The target was the VPLPA-CTERM sorting domain-containing protein from Methylicorpusculum.

Target sequence: MKKITPGSAMLAGLLMASAGSASAGTVTFNDFVQYGSDAVNYVVTIDHLTDTFTVNVKIADNSPNTGDILGIAFDLNNGFIANNLAIKGDDIEKVGFNTLNNGGGNNFQGSGDNLFSNGTPDVLLTIGDPGSRSGLITQTSFTFASSGKILEEVFLGTAFGIRAQSVGPGPNGGSGSSKDIAFITPDEGSPVPIPAAVWFMGTGLLGLFGFARARKTSVAA

Starting minibinder: MLSPEEILRRYLEVLDAVNRVSESEGSTKLEKARAQGFLSRLEWLISRGEADEEVFDEYLRKVEGI

Predicted structure:
Amino acid sequence: MKKITPGSAMLAGLLMASAGSASAGTVTFNDFVQYGSDAVNYVVTIDHLTDTFTVNVKIADNSPNTGDILGIAFDLNNGFIANNLAIKGDDIEKVGFNTLNNGGGNNFQGSGDNLFSNGTPDVLLTIGDPGSRSGLITQTSFTFASSGKILEEVFLGTAFGIRAQSVGPGPNGGSGSSKDIAFITPDEGSPVPIPAAVWFMGTGLLGLFGFARARKTSVAA
Amino acid sequence: MLSPEEILRRYLEVLDAVNRVSESEGSTKLEKARAQGFLSRLEWLISRGEADEEVFDEYLRKVEGI
Repeated sequence: MKKITPGSAMLAGLLMASAGSASAGTVTFNDFVQYGSDAVNYVVTIDHLTDTFTVNVKIADNSPNTGDILGIAFDLNNGFIANNLAIKGDDIEKVGFNTLNNGGGNNFQGSGDNLFSNGTPDVLLTIGDPGSRSGLITQTSFTFASSGKILEEVFLGTAFGIRAQSVGPGPNGGSGSSKDIAFITPDEGSPVPIPAAVWFMGTGLLGLFGFARARKTSVAA
Repeated sequence: MLSPEEILRRYLEVLDAVNRVSESEGSTKLEKARAQGFLSRLEWLISRGEADEEVFDEYLRKVEGI
């Protein structure tokens, strides 16, 4: 191995050796950006086992507030056709495609434009019963067919939004509201395909040296 | 099919746009996160040999539109 960074090269080598013909994979992310009024920390895990993606959305144990998960919205990358998607989840009340509004009060719009590809999420889920009949939903799961695709192919770089109502610091929440979005990136320690990334990063630095040299015309010695 | 040199040139063009977003004091946390998401996807497409001229144009527009 001629190109080694301390942590990434060691981890990538081990993962590549163990990941031969495996059909399983996992992405976990919590790097949500708050754009609603009240802070909630979320953790999302997407598992791929055989022919199914399983998505688990949870309010993290260290969250400053709890709440009632009301909506989940996300994009899927090109080549995955969402409008034929049969999504299964015990807490799903409504499913919408290419819409910001499926009648469930799921406003994912924020002060920024283009949170979702083409202005609307590929999938919009209303989670839980309307009103307060069922208590707080602080964790929910749903599944859909992978259709022969792998996690990175479908999810990497897409927007994933979560809304909660009844947000507050006590065990029963409060009167707050949360809107959060993440743009899915690889897990820390997950291998990016190393040859291409290392190649482009290395030559990018060479470009920076060339630019810096062109700006400096006064080095005497 | 783009040459390795053209792929590098186009990647650096998108990377420069992402860096302008990430280094600007005027950029919000959301805008920075979005730019990183686009870059991660582009890098994956490059690694798969799936980044053609249209893909680079698309991702440059996505980042510049932030």

All structures and binding outcomes here were computed rather than measured.

## Candidate 1: S47A

S47A yielded a binder predicted to grip the target less firmly than the starting design. On the binder's second helix, S47 had rested against target P193. Alanine only grazed target P195 and V198, and the binder shifted, so the smaller side chain may have fitted this spot less well. The starting design remained the template for further swaps.

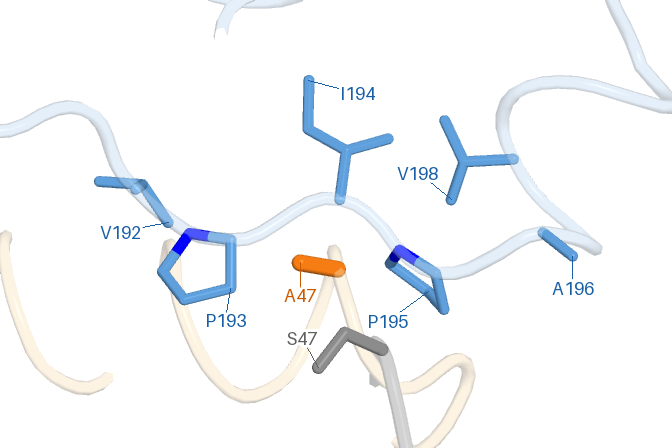
S47A near target P193, P195 and V198, with the old side chain gray, the new one orange and target residues blue. Each close-up shows one of several predicted models, with close polar atoms joined by dashes; the text follows the consensus of the predictions, so the two can differ.

## Candidate 2: L12I/I46N

For the L12I/I46N variant, the interface was predicted to bind worse. Binder L12, on the first helix, had no consistent partner, whereas I46, on the second, lay against target F200. The variant could not be placed reliably. Putting a polar amide against an aromatic ring was a plausible cause, but neither swap was tested alone, and both were dropped.

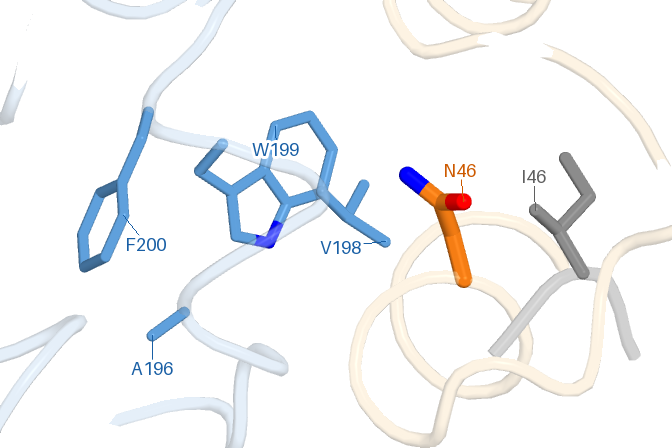
I46N beside target V198, W199 and F200.

## Candidate 3: L12E

With L12E, the modelled complex seemed more tightly bound. Where leucine had made no lasting contact, glutamate formed a salt bridge with target R215. The binder also repositioned, bringing its L30 against target I181. The gain may have come from the charge pair, the new seating or both. This candidate became the template.

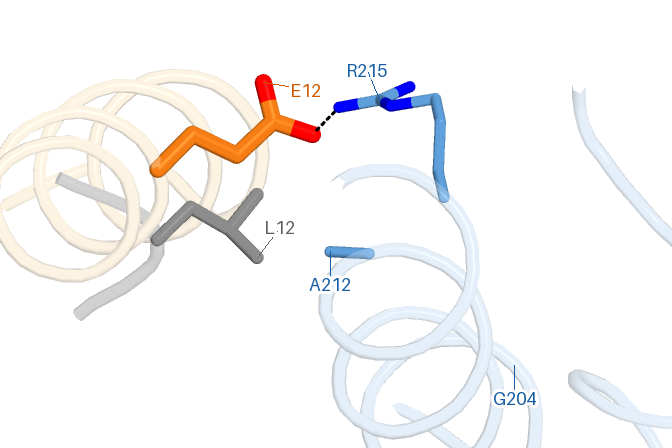
L12E with target G204, A212 and R215.

## Candidate 4: L8N/S40R

Predicted binding went down sharply with L8N/S40R. Binder L8 had leaned on target L208, a contact asparagine gave up. Arginine at binder position 40 kept serine's contact with target T185 and reached P186, while binder E58 gained a hydrogen bond to target N78.

In the altered pose, however, binder Y11, L15 and L30 lost target F209, A212 and D113, respectively. The additions apparently could not compensate for loosening the first helix's hydrophobic face. The template was unchanged.

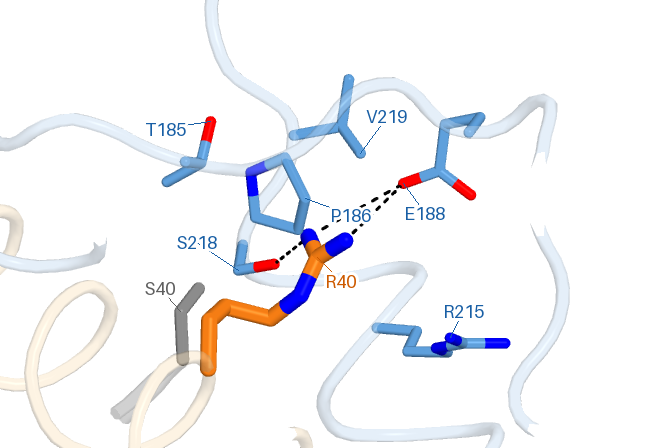
S40R near target T185, P186 and E188.

## Candidate 5: N19D

The takeaway for N19D was that predicted binding held roughly steady. On the binder's first helix, N19 had touched target K216. Despite its complementary charge, aspartate found no stable partner, and binder L30 slipped off target I181. A nearby lysine was no guarantee of a salt bridge, and the swap was not kept.

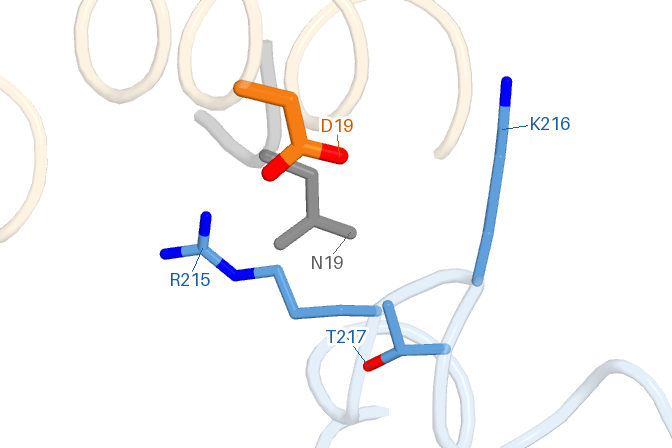
N19D beside target R215, K216 and T217.

## Candidate 6: A33K/G37A

A33K/G37A produced a binder expected to grip more firmly than the template. Both positions lay on the second helix. Binder K33 retained alanine's contact with target F183, reached target V33 and formed a salt bridge with target D31. Lysine suited this mixed surface, offering a hydrocarbon stem and a charged tip.

Binder A37 settled against target G157 and F183, which glycine had only skimmed, and alanine also generally favors helices. Elsewhere, binder L30 traded target D113 for Y35, and binder E31 no longer sat near the like charge of target D113. The swaps were carried forward together, their separate contributions unknown.

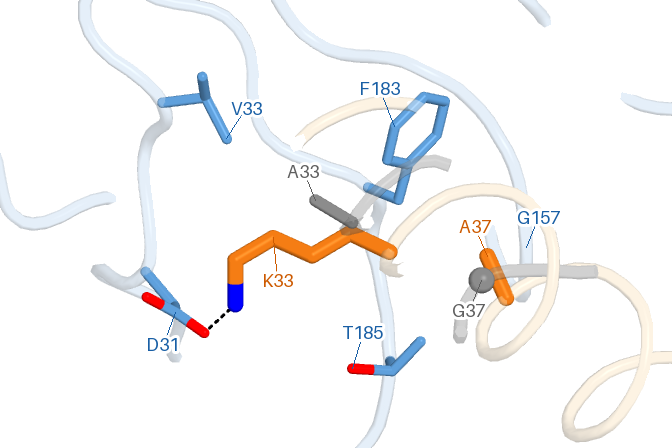
A33K/G37A with target D31, V33, G157 and F183.

## Candidate 7: K33W/E43L

The K33W/E43L interface was predicted to bind far worse. Binder K33 had paired with target D31, and binder E43, farther along the same helix, with target R213. Neither replacement could form a salt bridge. That loss, or tryptophan's bulk, could explain the result, though no dependable pose emerged to check. Both swaps were discarded.

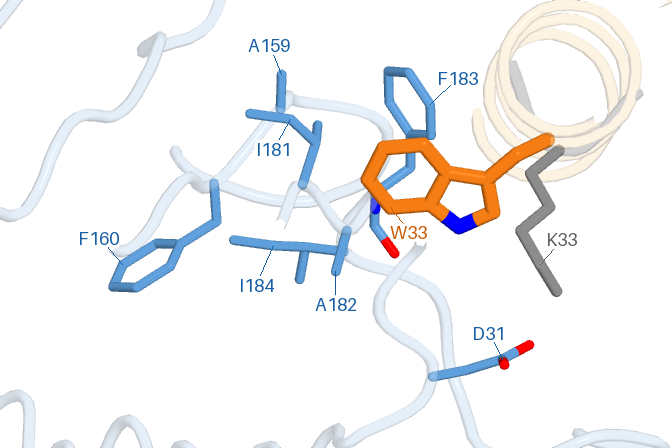
K33W laid onto the template's pose, near target D31, I181 and F183.

## Candidate 8: L30M/R41E

With L30M/R41E, the computed complex seemed much more loosely bound. Binder L30 had nestled among target V33, Y35, L115, I181 and F183. Binder R41 had touched target N77, E153 and L156 and hydrogen-bonded to the backbone of target E152 and E153.

Methionine preserved hydrophobic character, whereas glutamate removed hydrogen-bond donors and brought negative charge toward acidic residues. R41E was therefore the likelier cause, but it was not isolated and the variant's placement was uncertain. The template stood.

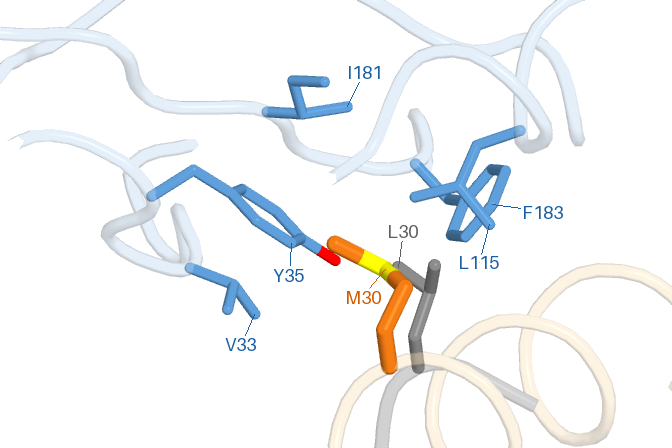
L30M among target V33, Y35, L115, I181 and F183.

## Candidate 9: L15F/A37G

Under L15F/A37G, predicted binding fell steeply. Binder L15 had met target A212, where a rigid ring may have been too large. Returning binder position 37 to glycine removed the methyl group lying against target G157 and F183. No trustworthy arrangement was found, blame could not be divided, and neither swap was retained.

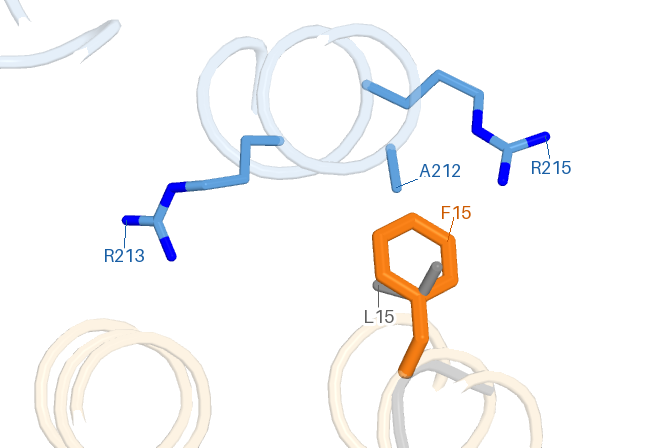
L15F overlaid on the template's pose, beside target A212, R213 and R215.

## Candidate 10: I46V/E58D

For I46V/E58D, the upshot was little change in expected binding. In this template, binder I46 rested on target F209, and valine kept that contact, suggesting that a smaller branched side chain sufficed. On the third helix, binder E58 had merely brushed target N78, and aspartate made no regular contact. Binder S47 picked up target L206 without evident benefit. The swaps were not adopted.

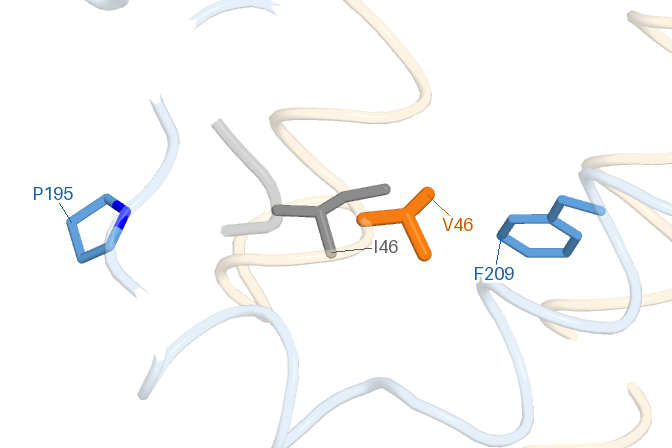
I46V with target P195 and F209.

## Candidate 11: L15V/K32R

L15V/K32R gave a binder predicted to grip about as firmly as the template. Valine at binder position 15 lost leucine's contact with target A212, while neither lysine nor arginine at position 32 engaged the target consistently. The pose moved, and binder Y11 left target F209. The contacts did not explain why these losses cost so little. The template stayed in place.

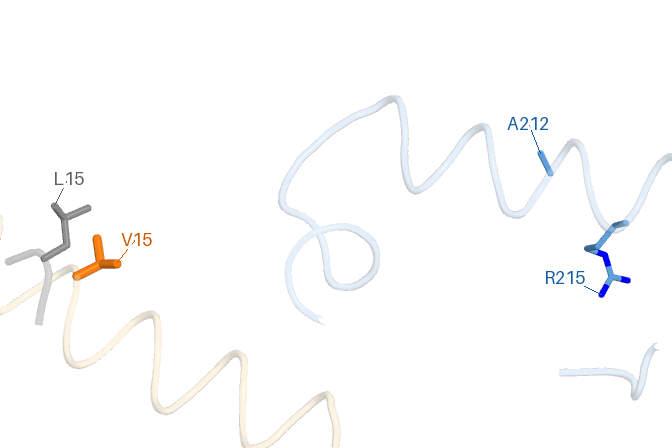
L15V near target A212 and R215.

## Candidate 12: K33V

For the K33V variant, the modelled interface bound far worse. Valine still touched target F183 but lost target V33 and the salt bridge to target D31. The binder shifted, its W44 gaining target I150. This single swap, which was rejected, suggested that lysine's reach and charge mattered, although valine's poorer fit in helices may have contributed.

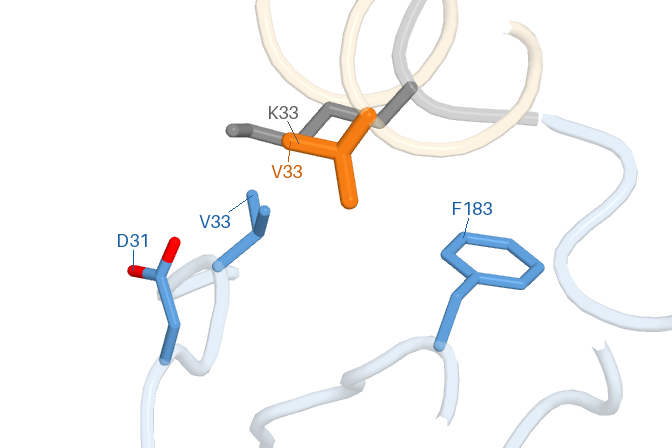
K33V beside target D31, V33 and F183.

## Candidate 13: L30E/A35S

With L30E/A35S, the predicted complex seemed far looser. Binder A35 had no regular partner, so suspicion fell on position 30, where glutamate would put a charge into the largely hydrophobic patch around target L115, I181 and F183. This remained an inference, as the swaps came together and no convincing pose was obtained. Both were set aside.

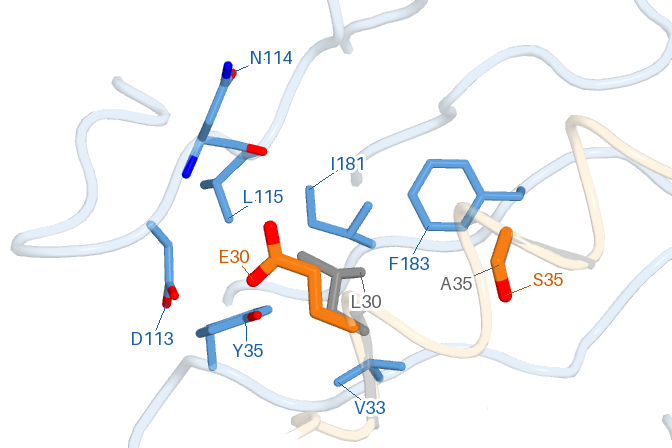
L30E/A35S laid onto the template's pose, with target V33, Y35, L115, I181 and F183.

## Candidate 14: E12D/A37V

Computed binding dropped heavily with E12D/A37V. In this template, binder E12 no longer held a steady target contact, despite its earlier salt bridge. Binder A37 sat against target G157 and F183, where branched valine may not have fitted. Both replacements were also poorer helix formers. The variant's position was unresolved, leaving the cause open, and the template was kept.

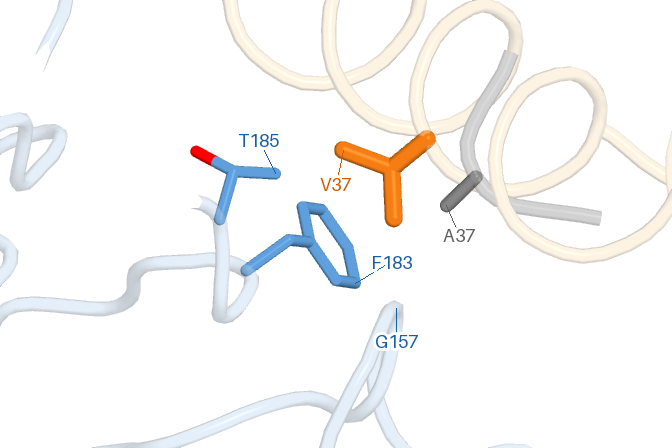
A37V with target G157, F183 and T185.

## Candidate 15: L30F/Q36Y

The takeaway for L30F/Q36Y was that predicted binding improved. Binder F30 kept all of leucine's partners and extended to target D113 and N114, consistent with a patch that had room for a broad aromatic ring. Binder Q36 had scarcely reached target R213. Tyrosine, with its ring and hydroxyl, hydrogen-bonded to that arginine and lay against target T185.

The pose adjusted, and either of these second-helix swaps could have supplied the gain. Both entered the template.

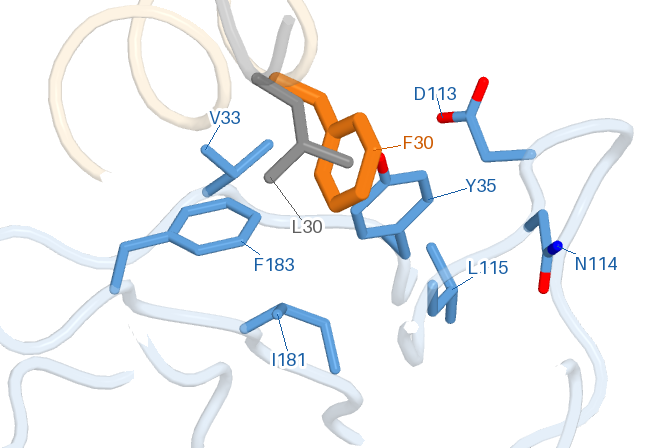
L30F among target V33, Y35, D113, N114, L115, I181 and F183.

## Candidate 16: I7V

I7V yielded a binder expected to grip about as firmly as the template. On the first helix, binder I7 had touched target F200 in the starting design but now had no lasting partner. Valine had none either, which probably explained the neutral result despite a change in pose. The swap was left out.

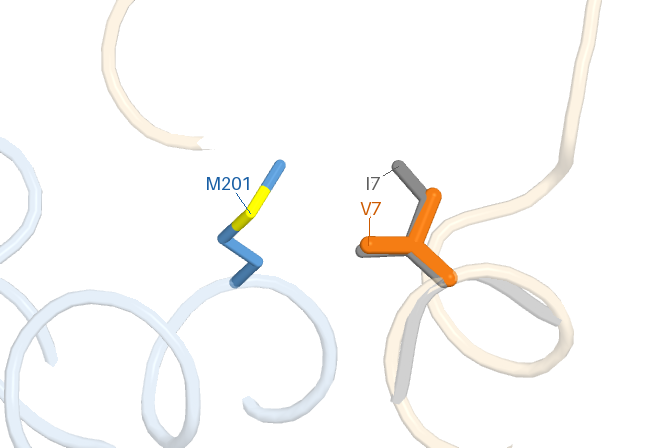
I7V near target M201, with the previous binder laid onto the new pose.

## The design and what the predictions favored

Candidate 15 was the best overall, carrying L12E/L30F/A33K/Q36Y/G37A. It was predicted to bind far better than the starting design, with a confidently modelled interface.

Final sequence: MLSPEEILRRYEEVLDAVNRVSESEGSTKFEKKRAYAFLSRLEWLISRGEADEEVFDEYLRKVEGI

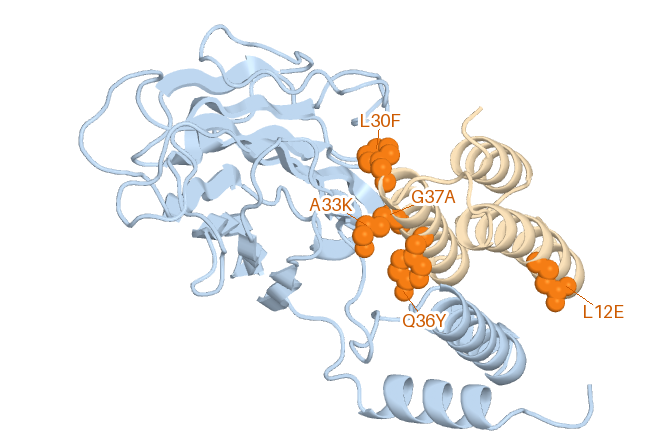
The final complex, with the target pale blue, the binder pale orange and side chains that differ from the start as orange spheres.

The predictions favored a second helix seated around target F183. On the binder, that meant a large hydrophobic residue at 30, lysine at 33 to reach target D31, and a small alanine at 37. Binder Y36, S40 and E43 supplied polar partners for target R213, while binder R41 donated hydrogen bonds to the backbone of target E152 and E153, with binder W44 packed alongside. At binder position 46, either isoleucine or valine covered target F209.

On the first helix, the models favored a hydrophobic face, with binder L8, Y11 and L15 against target L208, F209 and A212, although valine was tolerated at 15. Glutamate at binder position 12 helped, but its salt bridge did not persist.

The clearest swaps to avoid were K33V and, in the starting design, S47A, each tested alone. With less certainty, paired swaps argued against acidic residues at binder positions 30 and 41, asparagine at 8 and 46, phenylalanine at 15, glycine or valine at 37, and removing the charges at 33 and 43.